The nanobody covered a surface of enamine/imine deaminase from Betaproteobacteria made up of one face of a helix, the loops beside it and a small piece of strand. Acidic side chains were plentiful there, mixed with arginines and with neutral polar and nonpolar groups. All structures and outcomes described here were computed, and none came from a binding assay.

Target sequence: MSISTSGPVTRHHVGARLSEIAIHHGTVYLAGQIPENSPGADMRVQTEEVLCHVERLLNEAGSSKAHILMCQIFIREAQDIAAMNAVWDAWIVPGHTPPRATVIAPAINPDYRIEVIVTAAQIAAD

Starting nanobody: QVQLVESGGGLVQAGGSLRLSCAASGYTVSKRNHGWYRQAPGKERELVAGIIIGSDSTYYADSVKGRFTISRDNAKNTVYLQMNSLKPEDTAVYYCAARKFRRRGYAYWGQGTQVTVSS

The two are predicted to dock like this:
């Protein structure tokens, strides 16, 4: 994995099929984050892991969870939404809650209850 | 060559404590995601605790949250699981695992160490 700085798009963790981060004109796009380390775990555990990945990648890209522009959440089963929201509500920054959409759209791996896609603004370097 | 060697398991009475160690060789522990997993007889292997590179971000199974702590010591190249307030339900073989790359399976597993909690 390497950082690419060629052209107007900066990429982090460039893999064969996807990059974890792309940055263009001060906007950060994350690949969909999955609970790869907690397959089969309940929604609370999987959400905690996924939000850890989001936060780490945003910080690496010069952003933060207070600078999210859009958060798209895909869950497998409707009954998991309360557990997911409990983790989310403890994680967000009061006064800086992002726009969010949550829909039922099962991830391809049946052991994942959740996948999260985030777009965020870089913190101005001034 | 990468190796993970667990130690610190044993027999302990309920309410007691143990610290498991996962000594890593062939890579630097601060550079990889790690997890502790356990498998009780007749059950599937389950996540106990995880730690994400680049920060002290950690996450825990509900059954151990507040009682177990995952940590790492970069100077000793070792990942730890501190287990407090142990219960008979915690009896299992405990495994340390390390991921080489995101979105791929765990690349490395230790041999496992037995933890037995008697009532």
């Amino acid at each position: 994995m390497s950082i690419s700085t060629s052209g107007p798009v900066t990429r982090h963790h460039v893999g064969a099929r996807l990059s974890e981060i792309a940055i263009h004109h001060g906007t950060v796009y994350l690949a969909g984050q999955i609970p790869e380390n907690s397959p089969g775990a309940d929604m609370r555990v999987q959400t905690e892991e996924v939000l850890c990945h989001v936060e780490r990648l945003l910080n690496e890209a010069g952003s933060s969870k207070a600078h999210i522009l859009m958060c798209q959440i895909f869950i497998r089963e409707a009954q998991d939404i309360a557990a997911m929201n409990a983790v989310w509500d403890a994680w967000i920054v009061p006064g800086h809650t992002p726009p969010r959409a949550t829909v039922i759209a099962p991830a391809i791996n049946p052991d994942y209850r959740i996948e999260v896609i985030v777009t965020a603004a870089q913190i101005a370097a001034d | 060559q990468v190796q993970l060697v667990e130690s610190g398991g044993g027999l302990v009475q309920a309410g007691g404590s143990l610290r498991l160690s996962c000594a890593a060789s062939g890579y630097t522990v601060s550079k990889r995601n790690h997890g502790w997993y356990r498998q009780a007889p007749g059950k599937e292997r389950e996540l106990v605790a995880g730690i994400i590179i680049g920060s002290d971000s950690t996450y825990y199974a509900d059954s151990v949250k507040g009682r177990f702590t995952i940590s790492r010591d970069n100077a000793k190249n070792t990942v730890y699981l501190q287990m407090n307030s142990l219960k008979p339900e915690d009896t299992a073989v405990y495994y340390c695992a390390a991921r080489k790359f995101r979105r791929r399976g765990y690349a490395y597993w230790g041999q496992g160490t037995q933890v037995t909690v008697s009532s």

Residues are numbered sequentially along each chain, without an antibody numbering scheme. At the start, the binder's CDR2 lay along the target helix spanning R44 to L57, while CDR3 reached target L18, E20 and the loop from G32 to N37. Framework residues met target N37, S38, R44 and E48. Every swap was made in the binder, and each mutant was compared with the parent sequence, meaning the best design up to that point.

## Mutant 1: Y59F

Y59F removed the hydroxyl from a CDR2 tyrosine that hydrogen-bonded to target N37 and packed against target E49. The swap was computed to be unfavorable. The binder shifted, leaving the phenylalanine against target N37, S38, P39, A41 and V45, while binder Y37 lost its hydrogen bond to the target backbone and binder S57 left target C52. The hydroxyl probably helped to fix the pose in this particular background.

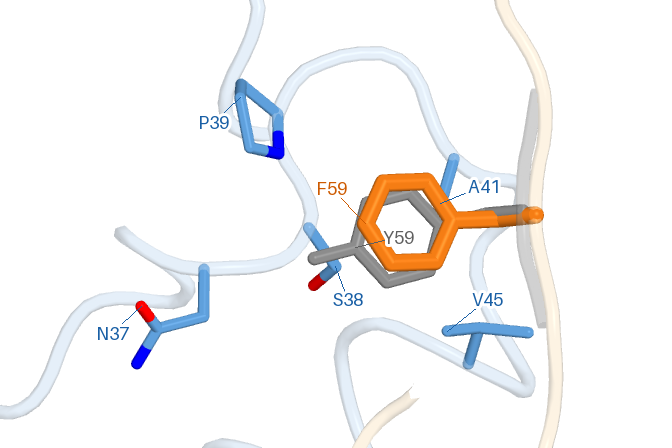
Y59F beside target N37, S38, P39, A41 and V45, with the old binder laid onto the new pose, the old side chain gray, the new one orange and target residues blue. These views use one predicted model apiece and draw its polar contacts as dashes; the text counts only contacts that most of the models share.

## Mutant 2: R99K

In CDR3, R99K replaced an arginine that lay against target E36 and hydrogen-bonded to both its backbone and target N37. Although the charge was conserved, the change was computed to be strongly unfavorable, and the complex could not be modelled with confidence. Lysine lacks the broad, flat guanidinium group that can serve several acceptors at once, so this position probably needed that geometry as well as charge.

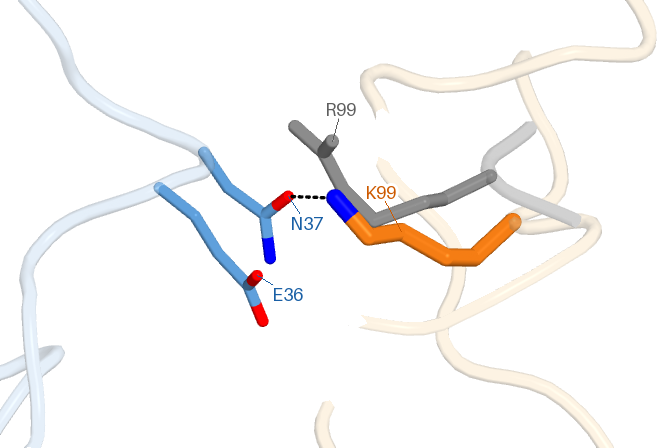
R99K with target E36 and N37.

## Mutant 3: N33D

N33D placed a negative charge in CDR1, where the asparagine had only grazed target E36, N37 and H53. This was computed to be strongly favorable, and the mutant became the parent sequence. The aspartate formed a hydrogen bond to target N37, although binder R102 lost its packing on target H53. A carboxylate is a good acceptor for an amide, and a well-placed bond apparently outweighed the cost of bringing an acid near target E36.

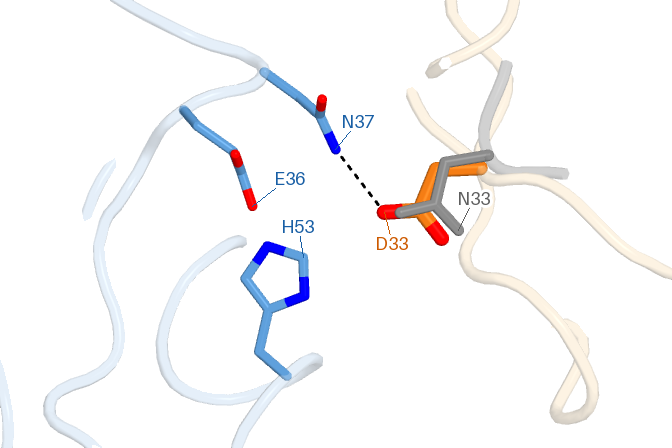
N33D with target E36, N37 and H53.

## Mutant 4: D33F/Y59A/R103G

D33F/Y59A/R103G altered all three CDRs. Binder D33 and Y59 had both hydrogen-bonded to target N37, and Y59 also rested on target E48, E49 and C52. Binder R103 had packed on target L18, formed a salt bridge with E20 and bonded to the backbone at G32 and E36. The combination was computed to be highly unfavorable, with no reliable binding mode. None of the new side chains could reproduce those polar contacts, but the loss could not be assigned to any one swap.

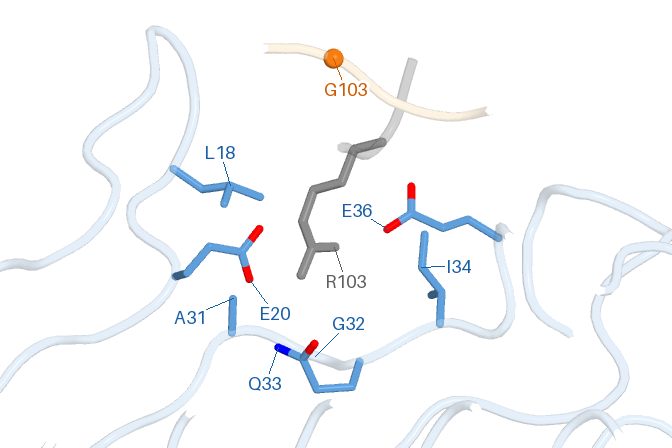
R103G laid onto the earlier design's pose, with target L18, E20 and A31 to E36.

## Mutant 5: F101R

F101R added another arginine to CDR3, replacing a phenylalanine that only brushed target E36. The effect was computed to be very unfavorable, and the binder's placement became uncertain. The contacts did not explain this, since the phenylalanine had so little to lose. An effect on the shape of the loop was possible but remained unverified.

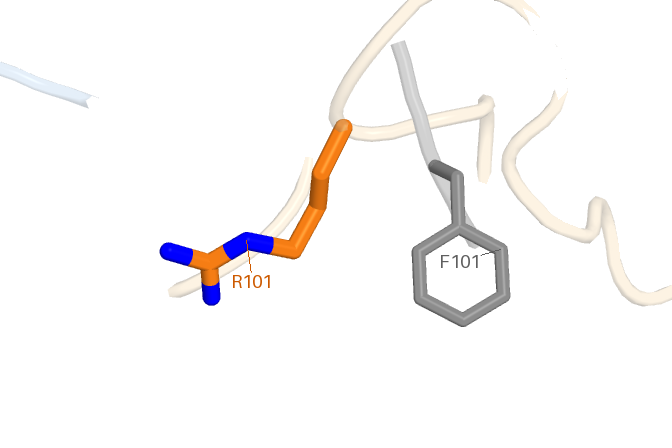
F101R laid onto the earlier design's pose, with no target residue close enough to be drawn.

## Mutant 6: S55K

The CDR2 serine replaced in S55K had made only glancing contact with target R56. Lysine here was computed to be markedly unfavorable. It scarcely reached target N59, and binder D33 lost its hydrogen bond to target N37. A long side chain may have disturbed the seating of the binder, perhaps aggravated by placing a positive charge near target R56.

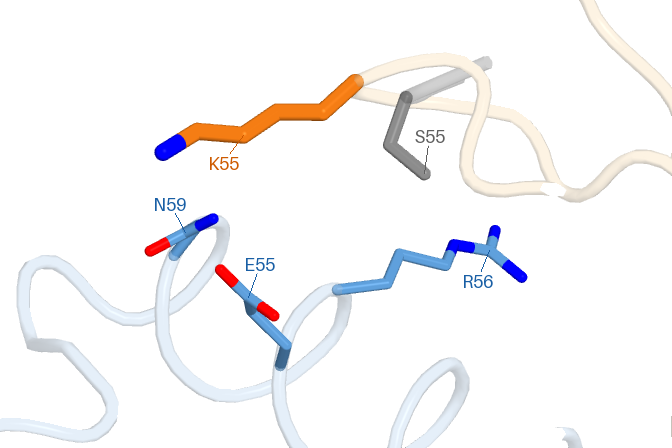
S55K with target E55, R56 and N59.

## Mutant 7: S57H

S57H put an imidazole ring where a CDR2 serine packed against target C52. The swap was computed to be roughly neutral and was not carried forward. Histidine kept the contact with C52 and extended to target R56. There seemed to be room for a larger residue, although this polar ring brought no clear benefit.

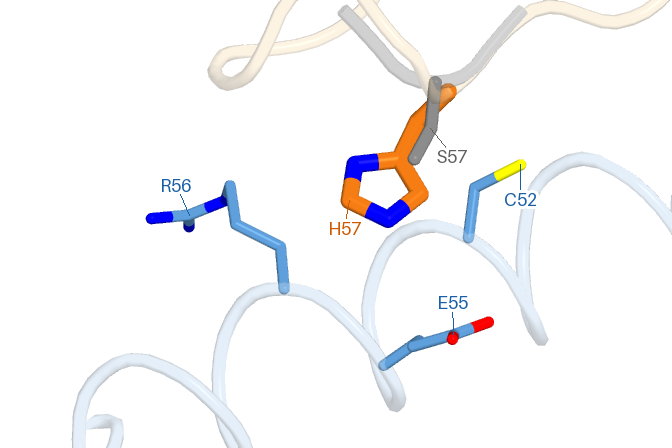
S57H with target C52, E55 and R56.

## Mutant 8: Y59N

Y59N substituted a small amide for the tyrosine that bonded to target N37 and covered target E48, E49 and C52. The outcome was computed to be strongly unfavorable, and no dependable pose emerged. Asparagine can form hydrogen bonds, but it was probably too short to stand in for the hydroxyl and offered little surface to the helix. The larger penalty than for Y59F suggested that the ring itself mattered, though the two swaps had different parents.

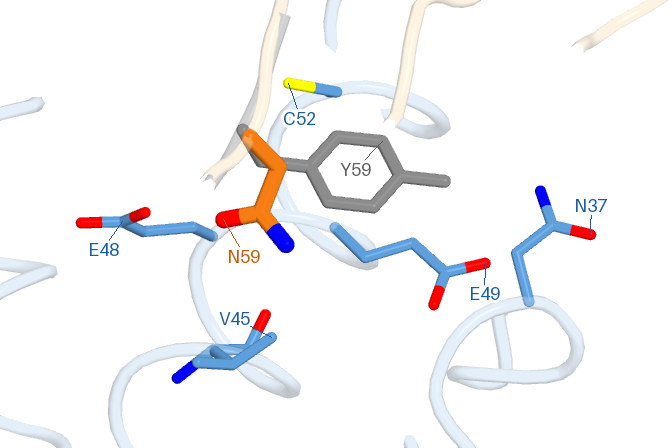
Y59N laid onto the earlier design's pose, with target N37, V45, E48, E49 and C52.

## Mutant 9: S55L

S55L brought a branched hydrophobic residue to the serine position at the fringe of target R56. It was computed to be unfavorable by a wide margin. Leucine packed on target H53 and L57, but the binder moved. Binder I52 and Y59 gained packing on target N37, while binder D33 and Y37 lost their hydrogen bonds to it and binder L47 left target S38. Taken with S55K, this suggested that bulk at position 55, charged or not, disrupted contacts elsewhere.

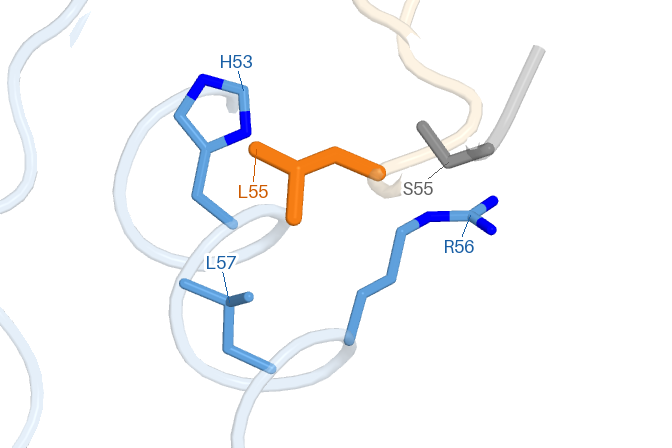
S55L with target H53, R56 and L57, the old binder laid onto the new pose.

## Mutant 10: I53R/Y59F/F101R

I53R/Y59F/F101R combined a new CDR2 swap with two seen earlier. Binder I53 had packed on target R56, Y59 had bonded to target N37 while lying on the helix, and F101 had skimmed target E36. Together the swaps were computed to be favorable, and all three entered the parent sequence.

Binder R53 packed on target R56 despite their like charges, as arginines can when they stack. F59 lay against target N37, E48 and E49, while R101 found no lasting partner. Binder I52 and R102 both gained packing on target H53. I53R was never tested alone and could not be given the credit. Since the other two swaps had each been unfavorable singly, their effects evidently depended on context. Binder D33, absent from the first mutant, may have made the tyrosine's bond to target N37 dispensable.

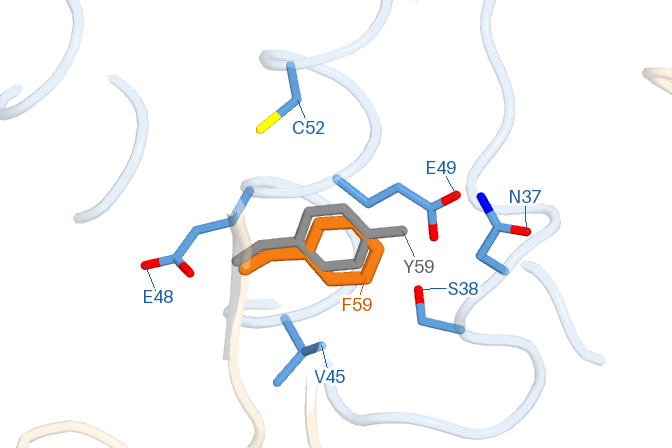
Y59F with target N37, S38, V45, E48, E49 and C52.

## Mutant 11: D33Q/S57F/F59H

In D33Q/S57F/F59H, the aspartate being replaced had bonded to target N37 while sitting near the like charges of target E36 and E49. The serine had touched target C52, and the phenylalanine target N37, E48 and E49. This set was computed to be very unfavorable. Binder Q33 hydrogen-bonded to target N37 and E49, F57 packed on target E55 and R56 in place of C52, and H59 kept E48 and E49. These contacts looked reasonable and did not account for so large a loss, nor could the swaps be separated.

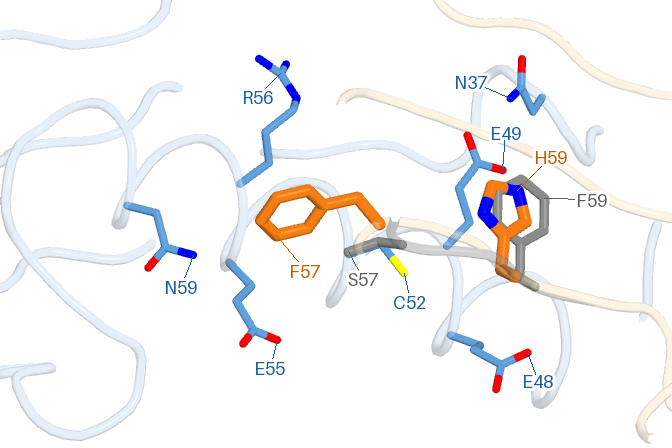
F59H and S57F with target N37, E48, E49, C52, E55 and R56.

## Mutant 12: I52V

I52V shortened a CDR2 isoleucine that rested on target H53 and R56. The change was computed to make little difference, and the parent sequence was retained. Valine packed on target C52 instead, and binder R102 lost its contact with target H53. Either branched hydrophobic residue apparently suited this part of the helix.

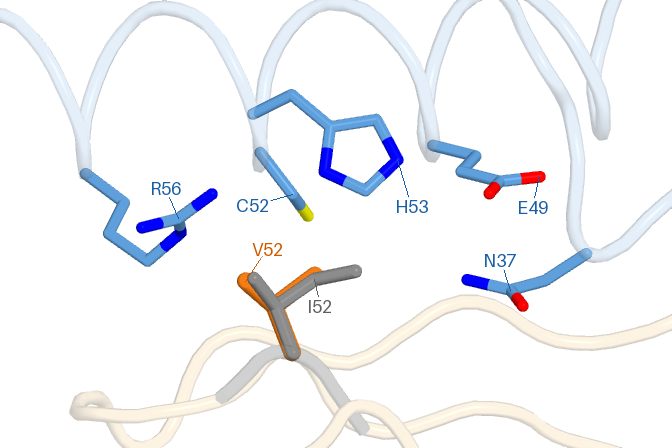
I52V with target C52, H53 and R56.

## Mutant 13: D33N/R53W/R103Q

D33N/R53W/R103Q removed three charges. Binder D33 had bonded to target N37, R53 had lain on target R56, and R103 had engaged target L18, E20 and the backbone at G32 and E36. The mutant was computed to be strongly unfavorable.

Binder N33 bonded to target E36 instead, and W53 spread over target H13, R56 and L57, but Q103 held no steady contact. CDR3 rearranged: R101 took up target E20, Q33 and E36, while R99 and R102 lost their bonds to target N37 and Q33, respectively. Reversing the favorable N33D swap and removing R103 were both plausible causes, which left the tryptophan's own effect unknown.

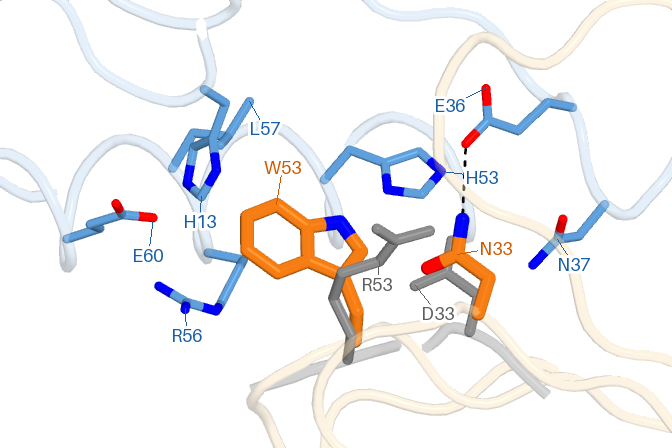
R53W and D33N with target H13, E36, N37, H53, R56 and L57.

## Mutant 14: I52N

I52N introduced a polar group in place of the isoleucine lying on target H53 and R56. A large unfavorable effect was computed. Asparagine hydrogen-bonded to target N37, and binder R99 gained a salt bridge with target E36. However, position 52 no longer packed on the helix, binder Y60 lost its backbone bond to target R44, and binder R102 left target H53. Because valine had been tolerated, nonpolar packing probably mattered more here than exact size.

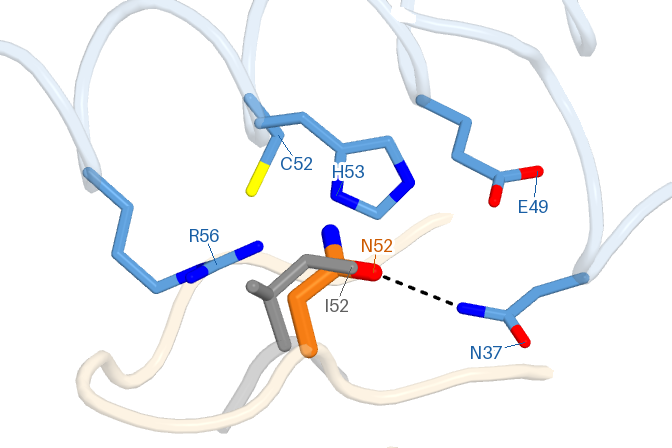
I52N with target N37, E49, C52, H53 and R56.

## Mutant 15: S57L

S57L enlarged the binder serine that touched target C52. The swap was computed to be favorable and was adopted into the parent sequence. Leucine retained C52 and added packing on target E55 and R56, although binder I52 lost contact with target H53. Long charged side chains have nonpolar stems, and leucine probably covered those of E55 and R56 better than serine or the more polar histidine had.

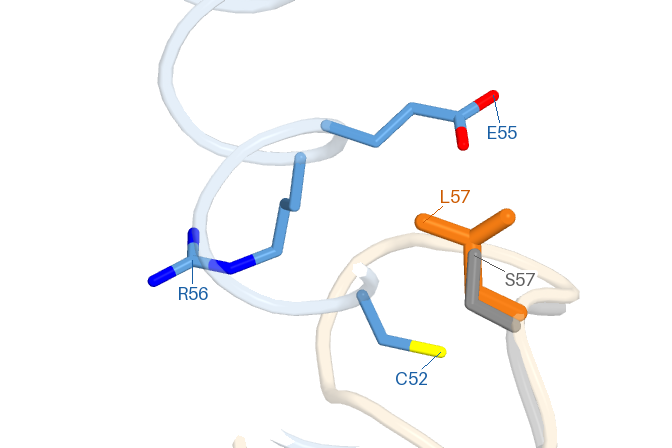
S57L with target C52, E55 and R56.

## Mutant 16: D33E/T58N/R103S

D33E/T58N/R103S lengthened the acid bonded to target N37, replaced a CDR2 threonine that grazed target C52, and shortened the arginine engaging target L18, E20, G32 and E36. These swaps were computed to be highly unfavorable. Binder E33 and N58 preserved the contacts of their predecessors, whereas S103 had no persistent partner. Binder R102 also lost its bond to target Q33 and its packing on E36, and binder R53 no longer packed on target R56. Removal of R103 was the likeliest cause, though it was not isolated.

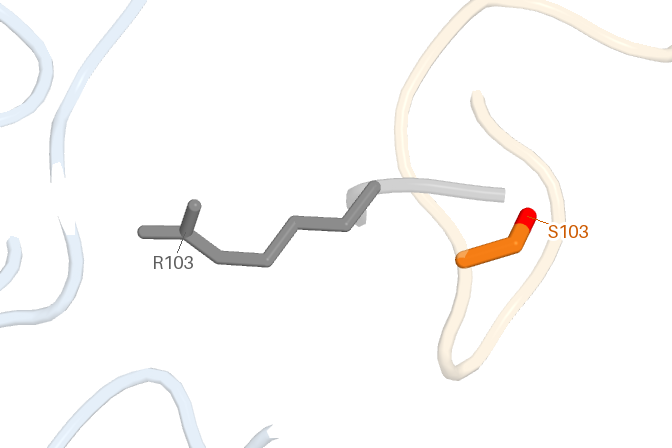
R103S with the old binder laid onto the new pose and no target residue close enough to be drawn.

## Mutant 17: L57F/F59N/R99Y

L57F/F59N/R99Y replaced the binder leucine on target C52, E55 and R56, the phenylalanine on target E48 and E49, and the arginine bonded to target E36 and N37. The result was computed to be strongly unfavorable. Binder F57 moved onto target E48, E49 and C52, N59 bonded to the backbone of target V45, and Y99 contacted target N37 but not E36. The framework salt bridge from binder K65 to target E48 disappeared. The outcome agreed with the earlier Y59N and R99K results, without showing which swap cost most.

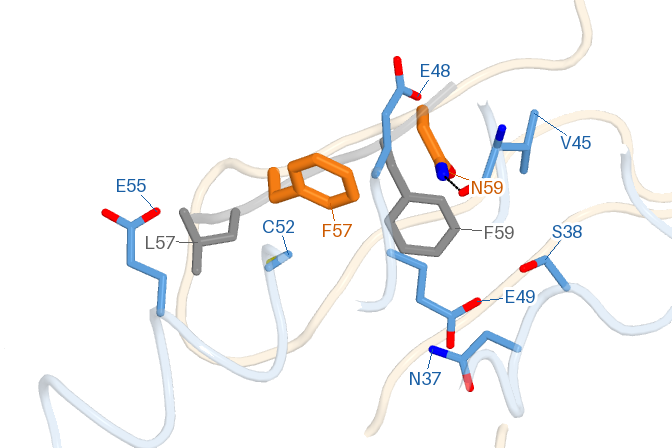
F59N and L57F with target N37, V45, E48, E49, C52 and E55.

## The resulting design

The best design overall was mutant 15, which carried N33D/I53R/S57L/Y59F/F101R. Its predicted binding was far more favorable than that of the starting nanobody, and its interface was modelled with confidence.

Final nanobody: QVQLVESGGGLVQAGGSLRLSCAASGYTVSKRDHGWYRQAPGKERELVAGIIRGSDLTFYADSVKGRFTISRDNAKNTVYLQMNSLKPEDTAVYYCAARKRRRRGYAYWGQGTQVTVSS

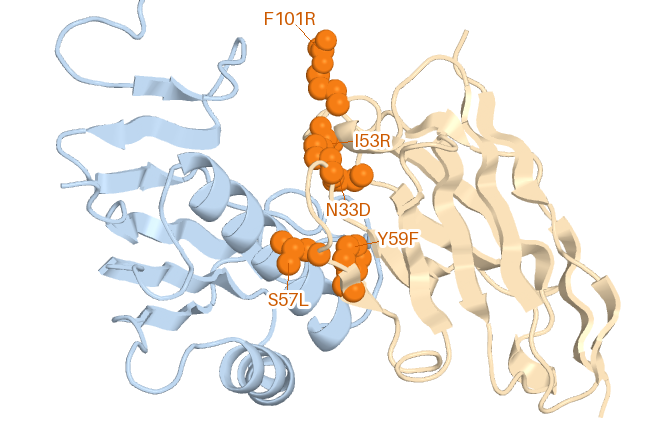
The whole final complex, with the target pale blue, the binder pale orange and the side chains that differ from the start shown as orange spheres.

Against the target's acidic patch and adjoining loop, the predictions favored arginines at binder positions 99, 102 and 103, which combined positive charge with hydrogen bonds to target E20, G32, Q33, E36 and N37. Lysine did not substitute at 99, every combination lacking R103 fared poorly, and R102 was never varied. Aspartate at binder position 33, bonded to target N37, gave the largest predicted gain from a single swap.

Along the helix, the predictions favored nonpolar packing: isoleucine or valine at binder position 52, leucine at 57 over target C52, E55 and R56, and tyrosine or, in a suitable background, phenylalanine at 59 over target E48 and E49. Binder R53 and R101 were supported only as part of a combination. The framework residues Y37, L47, Y60, D62 and K65 completed the interface at target N37, S38, R44 and E48, but were not tested. The predictions argued against enlarging binder S55, placing a small polar residue at 52 or 59, or giving up established hydrogen bonds to the target loop for new packing that displaced the binder.